# Mutating a minibinder against a gamma carbonic anhydrase family protein

The target was a gamma carbonic anhydrase family protein from Eggerthellaceae.

Target sequence: MIIEFKGMRPDIEKAAYIAENATISGDVALGEGSSVWFNAVMRAEVAPITVGALSNVQDHVMLHADYDCPVVIGDRVSIGHGAIVHGATIEDRVIVGMGAIVMNGAVVGEGSIIAAGALVKEGMVVPPYSLVAGVPGVVKKTFEPGQRPQENNDEVYTADALAYAEAPHYPVPAK

Starting minibinder sequence: NIEKYIKIIRKLRKLMRKIIRMKKKNGGKDKQLGRKLRRMYYRAKAKFHAYIRKLQYEIMRRLEKEEQ

Predicted complex (target, then binder):
Amino acid sequence: MIIEFKGMRPDIEKAAYIAENATISGDVALGEGSSVWFNAVMRAEVAPITVGALSNVQDHVMLHADYDCPVVIGDRVSIGHGAIVHGATIEDRVIVGMGAIVMNGAVVGEGSIIAAGALVKEGMVVPPYSLVAGVPGVVKKTFEPGQRPQENNDEVYTADALAYAEAPHYPVPAK
Amino acid sequence: NIEKYIKIIRKLRKLMRKIIRMKKKNGGKDKQLGRKLRRMYYRAKAKFHAYIRKLQYEIMRRLEKEEQ
């Protein structure tokens, strides 16, 4: 569902795939080859949401921009199932683990991994190529270049997005 | 990394000022341009704040290291 709110229509034409049951409302811009998955919600009323090239917004993800706190998602970012990114900046190649929460004003540095279920508190700066885990989230370790787990996660989702864009879709039969 | 961050912060500040001038010149006349300029402004502002925080982090890290 694409919603124009107060004259702000989402800019979605560059995306490779958008699930029919995703909700995208307001001042949202999707980058080249990006994808938005099942039941994701992206809501930008008072500040914009921008999603970079080849980035994926997985199932049940919530992105919400707040006053003076836009959501800025870089390139080749993976936002895992059920994660919440609220008014934060996620730099290139970051992986936000499933069910993680990233709060207003946080900055997650390039190539970092936010572990599943972790809480990145308001205003936290995560250095590049770092693992953050726990509630509240703390930096557990840093990765050497090329040693980051899930290095190709964005490529897997980009391939899936292209496949889903061409796949036949059928309604679930009423019984 | 400090000198790099300062240079980027200065560039982003100049870009934000330029976008404000373009928004004033448009004056609401072109709604499509107005939306584009709004997105550009907030993206630049987010990057500006991100680099300010990176700079603060690096300065604090350096000061803590010197105390050891």
């Amino acid at each position: 569902m694409i919603i124009e709110f107060k004259g702000m229509r989402p800019d979605i034409e560059k995306a490779a795939y958008i699930a029919e049951n995703a909700t995208i409302s307001g001042d949202v811009a999707l980058g080249e080859g990006s994808s938005v998955w099942f039941n994701a919600v992206m809501r930008a009323e008072v500040a914009p949401i921008t999603v970079g090239a080849l980035s994926n917004v997985q199932d049940h993800v919530m992105l919400h921009a707040d006053y003076d706190c836009p959501v800025v998602i870089g390139d080749r970012v993976s936002i895992g199932h059920g994660a919440i990114v609220h008014g934060a900046t996620i730099e290139d190649r970051v992986i936000v683990g499933m069910g993680a929460i990233v709060m207003n004003g946080a900055v997650v540095g390039e190539g970092s991994i936010i572990a599943a279920g972790a809480l990145v508190k308001e205003g936290m700066v995560v250095p590049p190529y770092s693992l953050v885990a726990g509630v509240p989230g703390v930096v557990k370790k840093t990765f050497e270049p090329g040693q980051r787990p899930q290095e190709n996660n964005d490529e897997v989702y980009t391939a899936d997005a292209l496949a889903y864009a061409e796949a036949p879709h059928y309604p679930v039969p009423a019984k | 990394n400090i000198e790099k961050y300062i240079k980027i912060i200065r560039k982003l500040r100049k870009l934000m000022r330029k976008i404000i001038r373009m928004k004033k010149k448009n004056g609401g006349k072109d709604k499509q341009l107005g939306r584009k300029l709004r997105r550009m402004y907030y993206r630049a502002k987010a990057k500006f704040h991100a680099y300010i925080r990176k700079l603060q982090y690096e300065i604090m890290r350096r000061l803590e290291k010197e105390e050891q």

Every structure and binding outcome described here was predicted by computation rather than measured.

## Design 1: Lys23→Met and Tyr57→Ala

The starting binder, the first parent, could not be placed reliably on the target, so neither Lys23 in its first helix nor Tyr57 in its second had assignable contacts. Following Lys23→Met and Tyr57→Ala, the complex showed impaired predicted binding. Its arrangement remained uncertain, leaving no contacts to explain the decline, and the parent was kept.

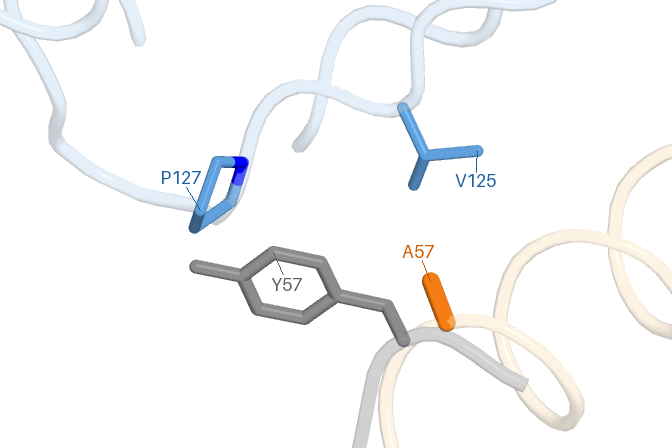
Binder Tyr57→Ala, with the old side chain in gray, the new one in orange, and target Val125 and Pro127 in blue. Each close-up shows one of several predicted models, with close polar atoms joined by dashes; the text counts only contacts that most of the models share.

## Design 2: Lys54→Glu

Lys54→Glu reversed a charge in the binder's second helix, at a position with no established partner. After this mutation, the binder was predicted to bind more loosely. It still had no dependable placement. The positive charge may have been useful, and the lysine stayed.

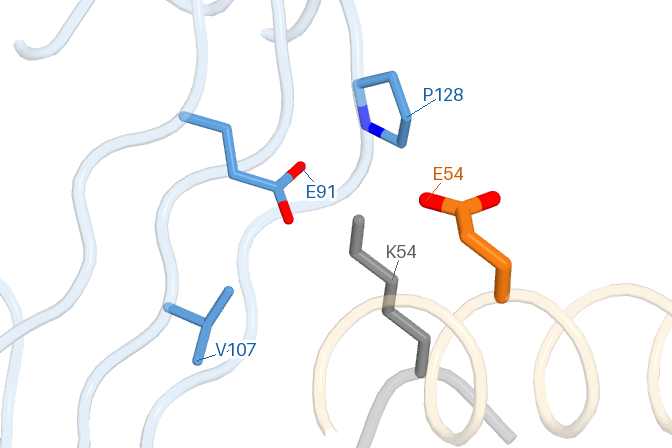
Binder Lys54→Glu with target Glu91, Val107 and Pro128.

## Design 3: Arg38→Asn and Lys45→Glu

Binder Arg38 and Lys45, both in helix 2, likewise had unknown contacts. Against the target, Arg38→Asn with Lys45→Glu made for a worse predicted binder. The pair removed two positive charges and added a negative one, but without a trustworthy model of the complex the cause was unclear. Neither mutation was kept.

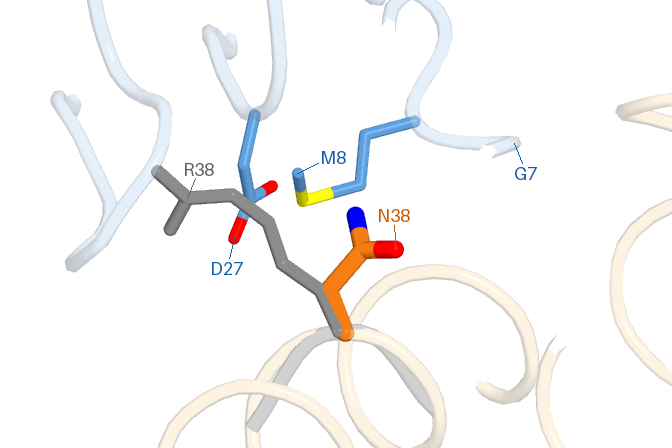
Binder Arg38→Asn with target Gly7, Met8 and Asp27, the old binder superimposed on the new pose.

## Design 4: Arg39→Asn and Tyr42→Phe

Arg39→Asn removed a charge and Tyr42→Phe a hydroxyl from binder helix 2, where no partners could yet be identified. With these mutations, the complex was expected to form less readily. Its geometry stayed unresolved, so neither loss could be singled out, and the parent stood.

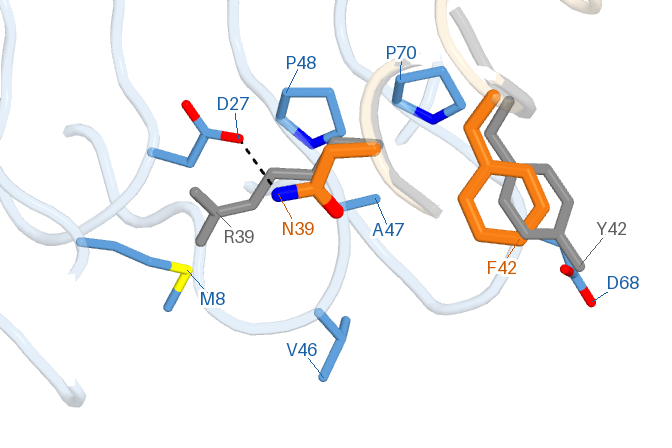
Binder Arg39→Asn and Tyr42→Phe with target residues including Asp27, Ala47, Pro48 and Pro70, the old binder superimposed on the new pose.

## Design 5: Arg35→Gln and His49→Gln

Binder Arg35 and His49, in helix 2 and without defined contacts, both became glutamine. Following these mutations, the complex showed improved predicted binding, and this design became the parent.

The binder now had a credible placement. Its Gln35 lay against target Met8 and hydrogen-bonded to target Asp27 and the backbone of target Arg9, while its Gln49 only grazed target Asp68. An amide both donates and accepts hydrogen bonds, which plausibly suited the target loops around binder position 35, although neither mutation was tested alone.

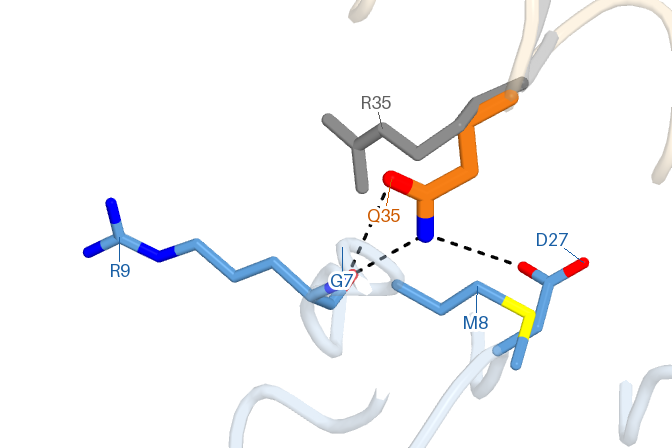
Binder Arg35→Gln with target Gly7, Met8, Arg9 and Asp27.

## Design 6: Ala46→Val and Lys54→Glu

In helix 2 of the new parent, Ala46 rested on target Val72 and Lys54 formed a salt bridge with target Glu91. After Ala46→Val and Lys54→Glu, the binder was predicted to bind far more loosely, and both were dropped. It no longer had a reliable placement. Branched valine may have crowded a close fit, while glutamate may have repelled target Glu91, in keeping with design 2.

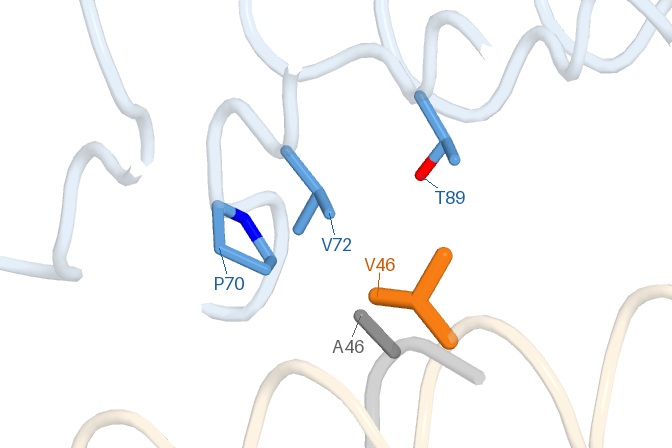
Binder Ala46→Val with target Pro70, Val72 and Thr89.

## Design 7: Gln35→Tyr

Binder Gln35 touched target Met8 and hydrogen-bonded to the target's Asp27 and Arg9 backbone. Against the target, Gln35→Tyr made for an essentially unchanged binder in the prediction. The tyrosine lay on target Gly7 and Met8 and hydrogen-bonded to the backbone of target Lys6, apparently trading one set of loop contacts for a comparable one. The parent kept its glutamine.

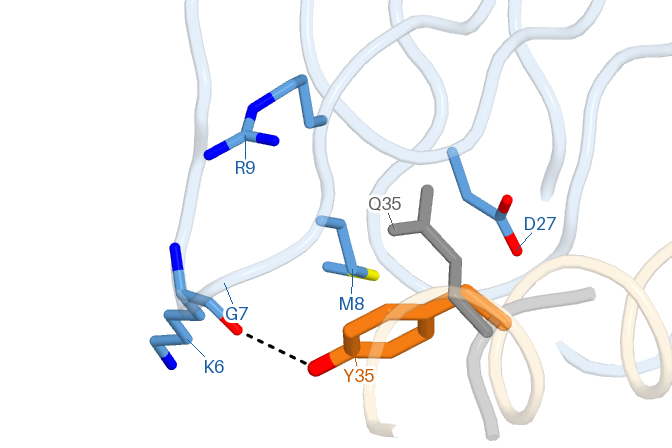
Binder Gln35→Tyr with target Lys6, Gly7, Met8, Arg9 and Asp27.

## Design 8: Arg39→Glu

Binder Arg39 formed salt bridges with target Asp11 and Asp27 and leaned on target Ala29 and Thr50. With Arg39→Glu, the complex was expected to form far less readily, so arginine was retained. The mutant could not be positioned with confidence. A carboxylate facing two aspartates probably turned attraction into repulsion.

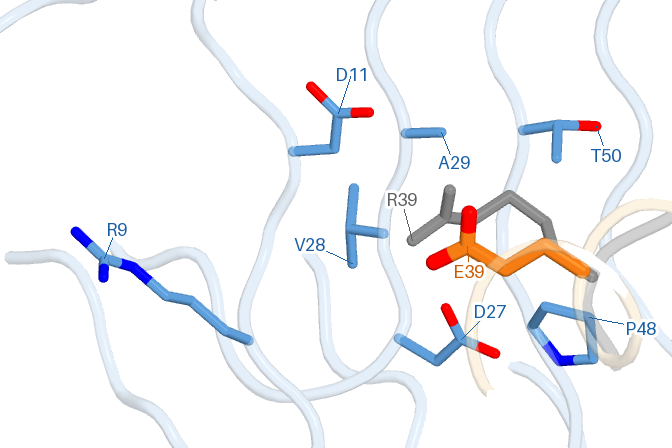
Binder Arg39→Glu with target residues including Asp11, Asp27, Ala29 and Thr50, the mutant superimposed on the parent's pose.

## Design 9: Lys31→Arg and Lys54→Gly

In binder helix 2, Lys31 had no lasting target contact, whereas Lys54 paired with target Glu91. Following Lys31→Arg and Lys54→Gly, the complex showed impaired predicted binding, and the parent remained. The placement again became uncertain. Glycine cannot form a salt bridge and tends to destabilize helices, making it the likelier cause, though the mutations were not separated.

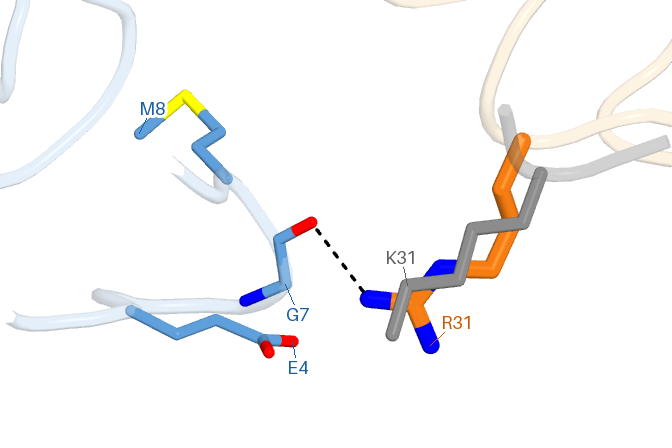
Binder Lys31→Arg with target Glu4, Gly7 and Met8.

## Design 10: Ala46→Tyr

The methyl group of binder Ala46 met Val72 on a target strand. After Ala46→Tyr, the binder was predicted to bind much more loosely, and alanine stayed. No dependable contacts remained. Together with design 6, this suggested that the helix passed too close to the strand to accommodate a bulky side chain.

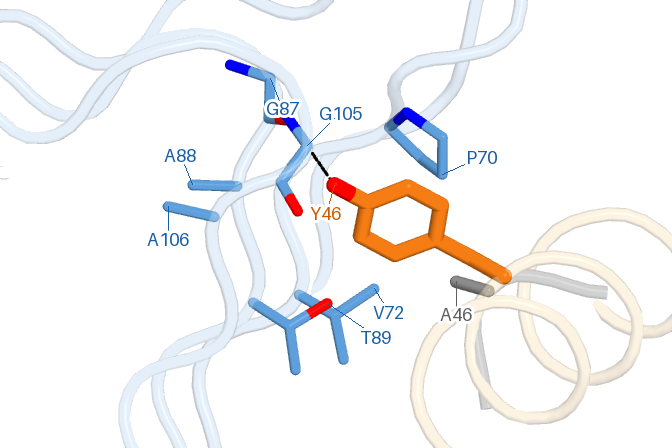
Binder Ala46→Tyr with target residues including Pro70, Val72, Thr89 and Gly105.

## Design 11: Tyr57→Val

Farther along helix 2, binder Tyr57 lay across target Val125 and Pro127. Against the target, Tyr57→Val made for a better predicted binder, which became the parent.

The valine kept only the contact with target Val125. A compact hydrophobic group may have fitted this loop more comfortably than an aromatic ring, though the contacts alone did not explain the gain. Smaller was not necessarily better: alanine here had been part of the poorer design 1, albeit on a different parent.

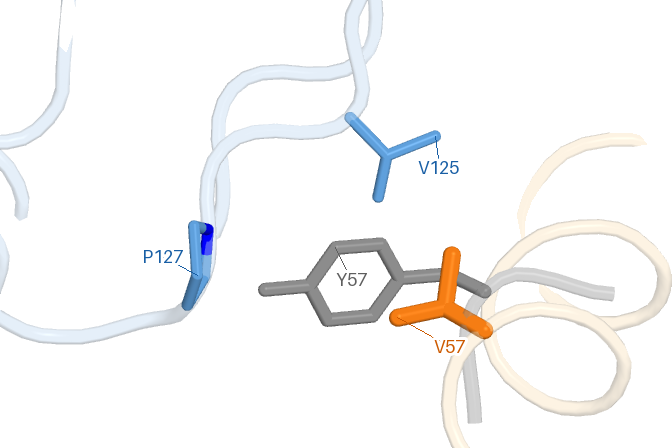
Binder Tyr57→Val with target Val125 and Pro127.

## Design 12: Met40→Glu and Arg43→Val

In binder helix 2, Met40 had no persistent partner, while Arg43 hydrogen-bonded to target Thr50 and rested on both it and target Val72. With Met40→Glu and Arg43→Val, the complex was expected to form about as readily, and the parent was kept. Binder Val43 preserved the packing without the hydrogen bond, and Glu40 found no partner. The hydrogen bond therefore seemed dispensable.

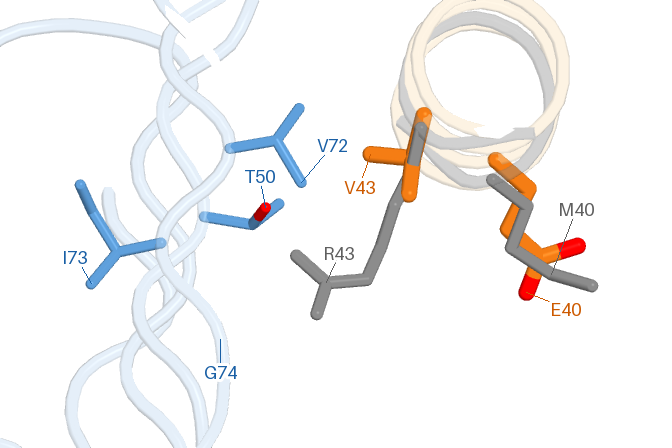
Binder Arg43→Val and Met40→Glu with target Thr50, Val72, Ile73 and Gly74.

## Design 13: Gln35→Leu and Arg53→Asn

Binder Gln35 packed against target Met8 and Asp27, with hydrogen bonds to the target's Asp27 and Arg9 backbone. In the same helix, binder Arg53 hydrogen-bonded to the backbone of target Gly105 and touched target Val125. Following Gln35→Leu and Arg53→Asn, the complex showed greatly impaired predicted binding, and both were discarded.

The binder lost its defined placement. Leucine, unlike glutamine or tyrosine, offers no side-chain hydrogen bond, and asparagine lacks arginine's reach. Either or both could have been responsible.

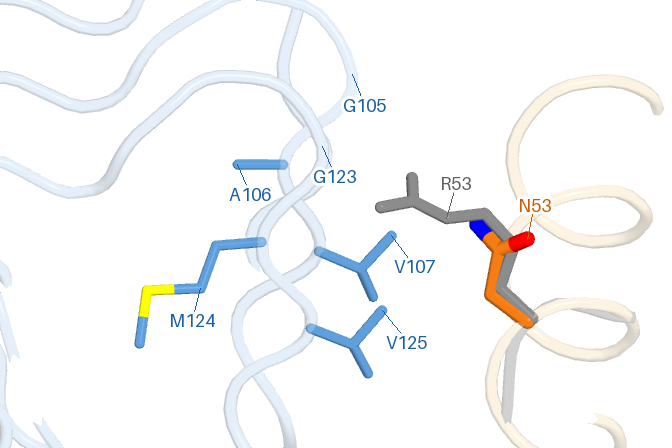
Binder Arg53→Asn with target residues including Gly105, Gly123 and Val125, the mutant superimposed on the parent's pose.

## Design 14: Lys25→Glu and Arg43→Val

Binder Lys25, in helix 1, made no consistent target contact, and binder Arg43 still engaged target Thr50 and Val72. After Lys25→Glu and Arg43→Val, the binder was predicted to bind far tighter, and both mutations passed into the new parent.

Binder Val43 sat against the same two strand residues, while Glu25 gained no stable contact. Because the same valine had appeared in the neutral design 12, the contacts did not explain the large gain. Glu25 may have eased repulsion within the strongly positive binder, or Glu40 may earlier have masked a benefit of valine.

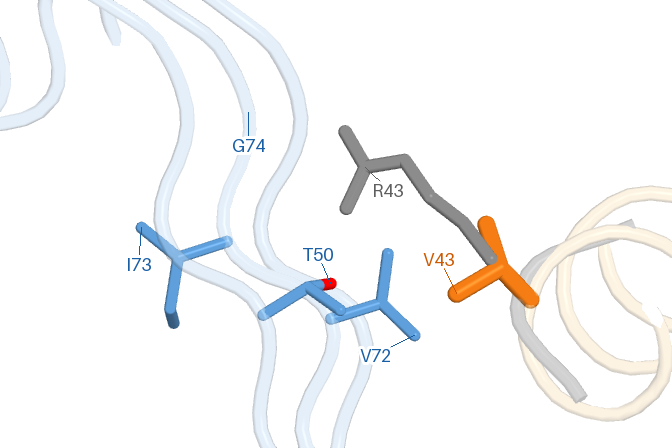
Binder Arg43→Val with target Thr50, Val72, Ile73 and Gly74.

## Design 15: Ile20→Lys and Phe48→Arg

Neither binder Ile20 in helix 1 nor Phe48 in helix 2 regularly touched the target. Ile20→Lys with Phe48→Arg made for about the same predicted binding, and the parent stood. The new side chains also stayed off the interface, which probably explained why charges were tolerated in place of hydrophobic groups.

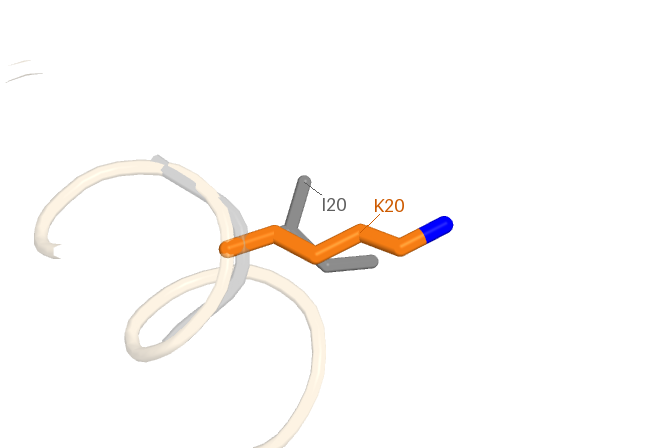
Binder Ile20→Lys, with no target residue near enough to draw.

## Design 16: Asn1→Met and Gln56→Ala

Binder Asn1, in the terminal loop, and Gln56, in helix 2, had no lasting target partners. With Asn1→Met and Gln56→Ala, the complex was expected to form much less readily, and neither was kept.

The new residues made no stable contacts either, but packing was lost between binder Gln35 and target Asp27, and between binder Arg53 and target Gly123. This hinted at an indirect shift in how the helix sat, of unclear origin.

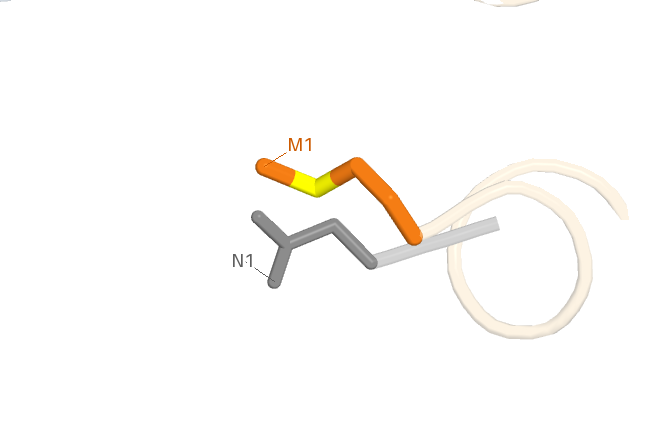
Binder Asn1→Met, with no target residue close enough to show.

## Design 17: Arg13→Lys and Lys24→Ala

Binder Arg13 and Lys24 lay in helix 1, without sustained target contacts. Following Arg13→Lys and Lys24→Ala, the complex showed impaired predicted binding, so the parent remained. Neither replacement engaged the target, and the contacts offered no explanation.

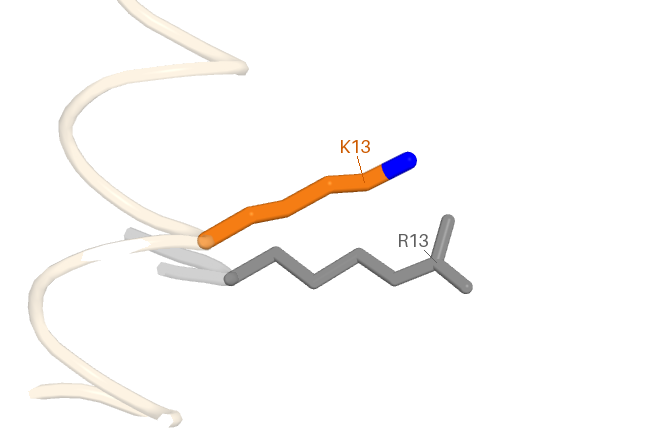
Binder Arg13→Lys, with the target too distant to draw.

## Design 18: Phe48→Arg and Lys65→Glu

Binder Phe48 and Lys65, in helix 2, had no regular contact with the target. After Phe48→Arg and Lys65→Glu, the binder was predicted to bind much as before, and the parent was retained. Neither new residue found a partner. Binder Ala46 picked up a contact with target Pro70, apparently to little effect.

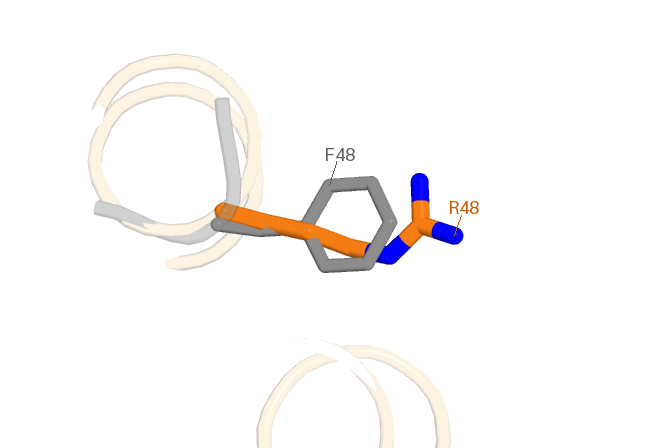
Binder Phe48→Arg, with no target residue within drawing range.

## The final design

The best design was design 14, which carried Lys25→Glu, Arg35→Gln, Arg43→Val, His49→Gln and Tyr57→Val. It had a confidently modelled interface and far better predicted binding than the start.

Final sequence: NIEKYIKIIRKLRKLMRKIIRMKKENGGKDKQLGQKLRRMYYVAKAKFQAYIRKLQVEIMRRLEKEEQ

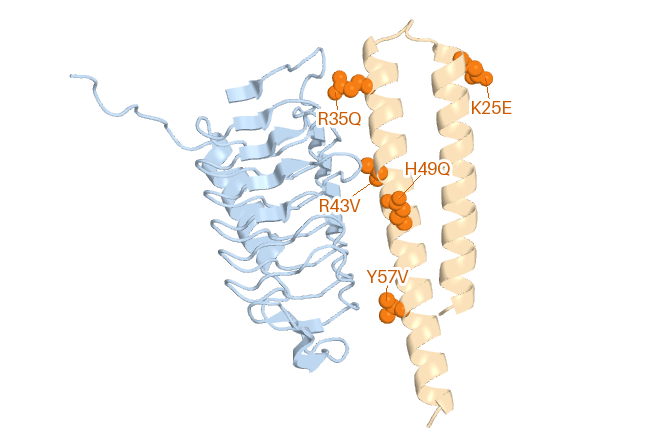
The whole final complex, with the target in pale blue, the binder in pale orange, and side chains that differ from the start as orange spheres.

## What the predictions favored

The predictions favored an interface carried by one face of binder helix 2, with positive charges opposite the target's acids. Binder Arg38 paired with target Asp27 and hydrogen-bonded to the target's Val46 backbone. Binder Arg39 bridged target Asp11 and Asp27, and binder Lys54 met target Glu91.

The target's loops also suited other hydrogen-bonding side chains. Glutamine and tyrosine served about equally at binder position 35, and the long binder Arg53 reached the backbones of target Gly105 and Gly123.

For packing, the favored binder placed Tyr42 on target Ala47, Pro48 and Pro70 and used small hydrophobic residues elsewhere: Val43 on target Thr50 and Val72, Ala50 on target Val107, Val57 on target Val125, and alanine at binder position 46.

The predictions disfavored acids at binder positions 39 and 54, bulk at 46, and leucine at 35 combined with asparagine at 53. They tolerated arginine at binder position 48, but some mutations away from the interface weakened modelled binding, so a position without target contacts was not automatically free to change.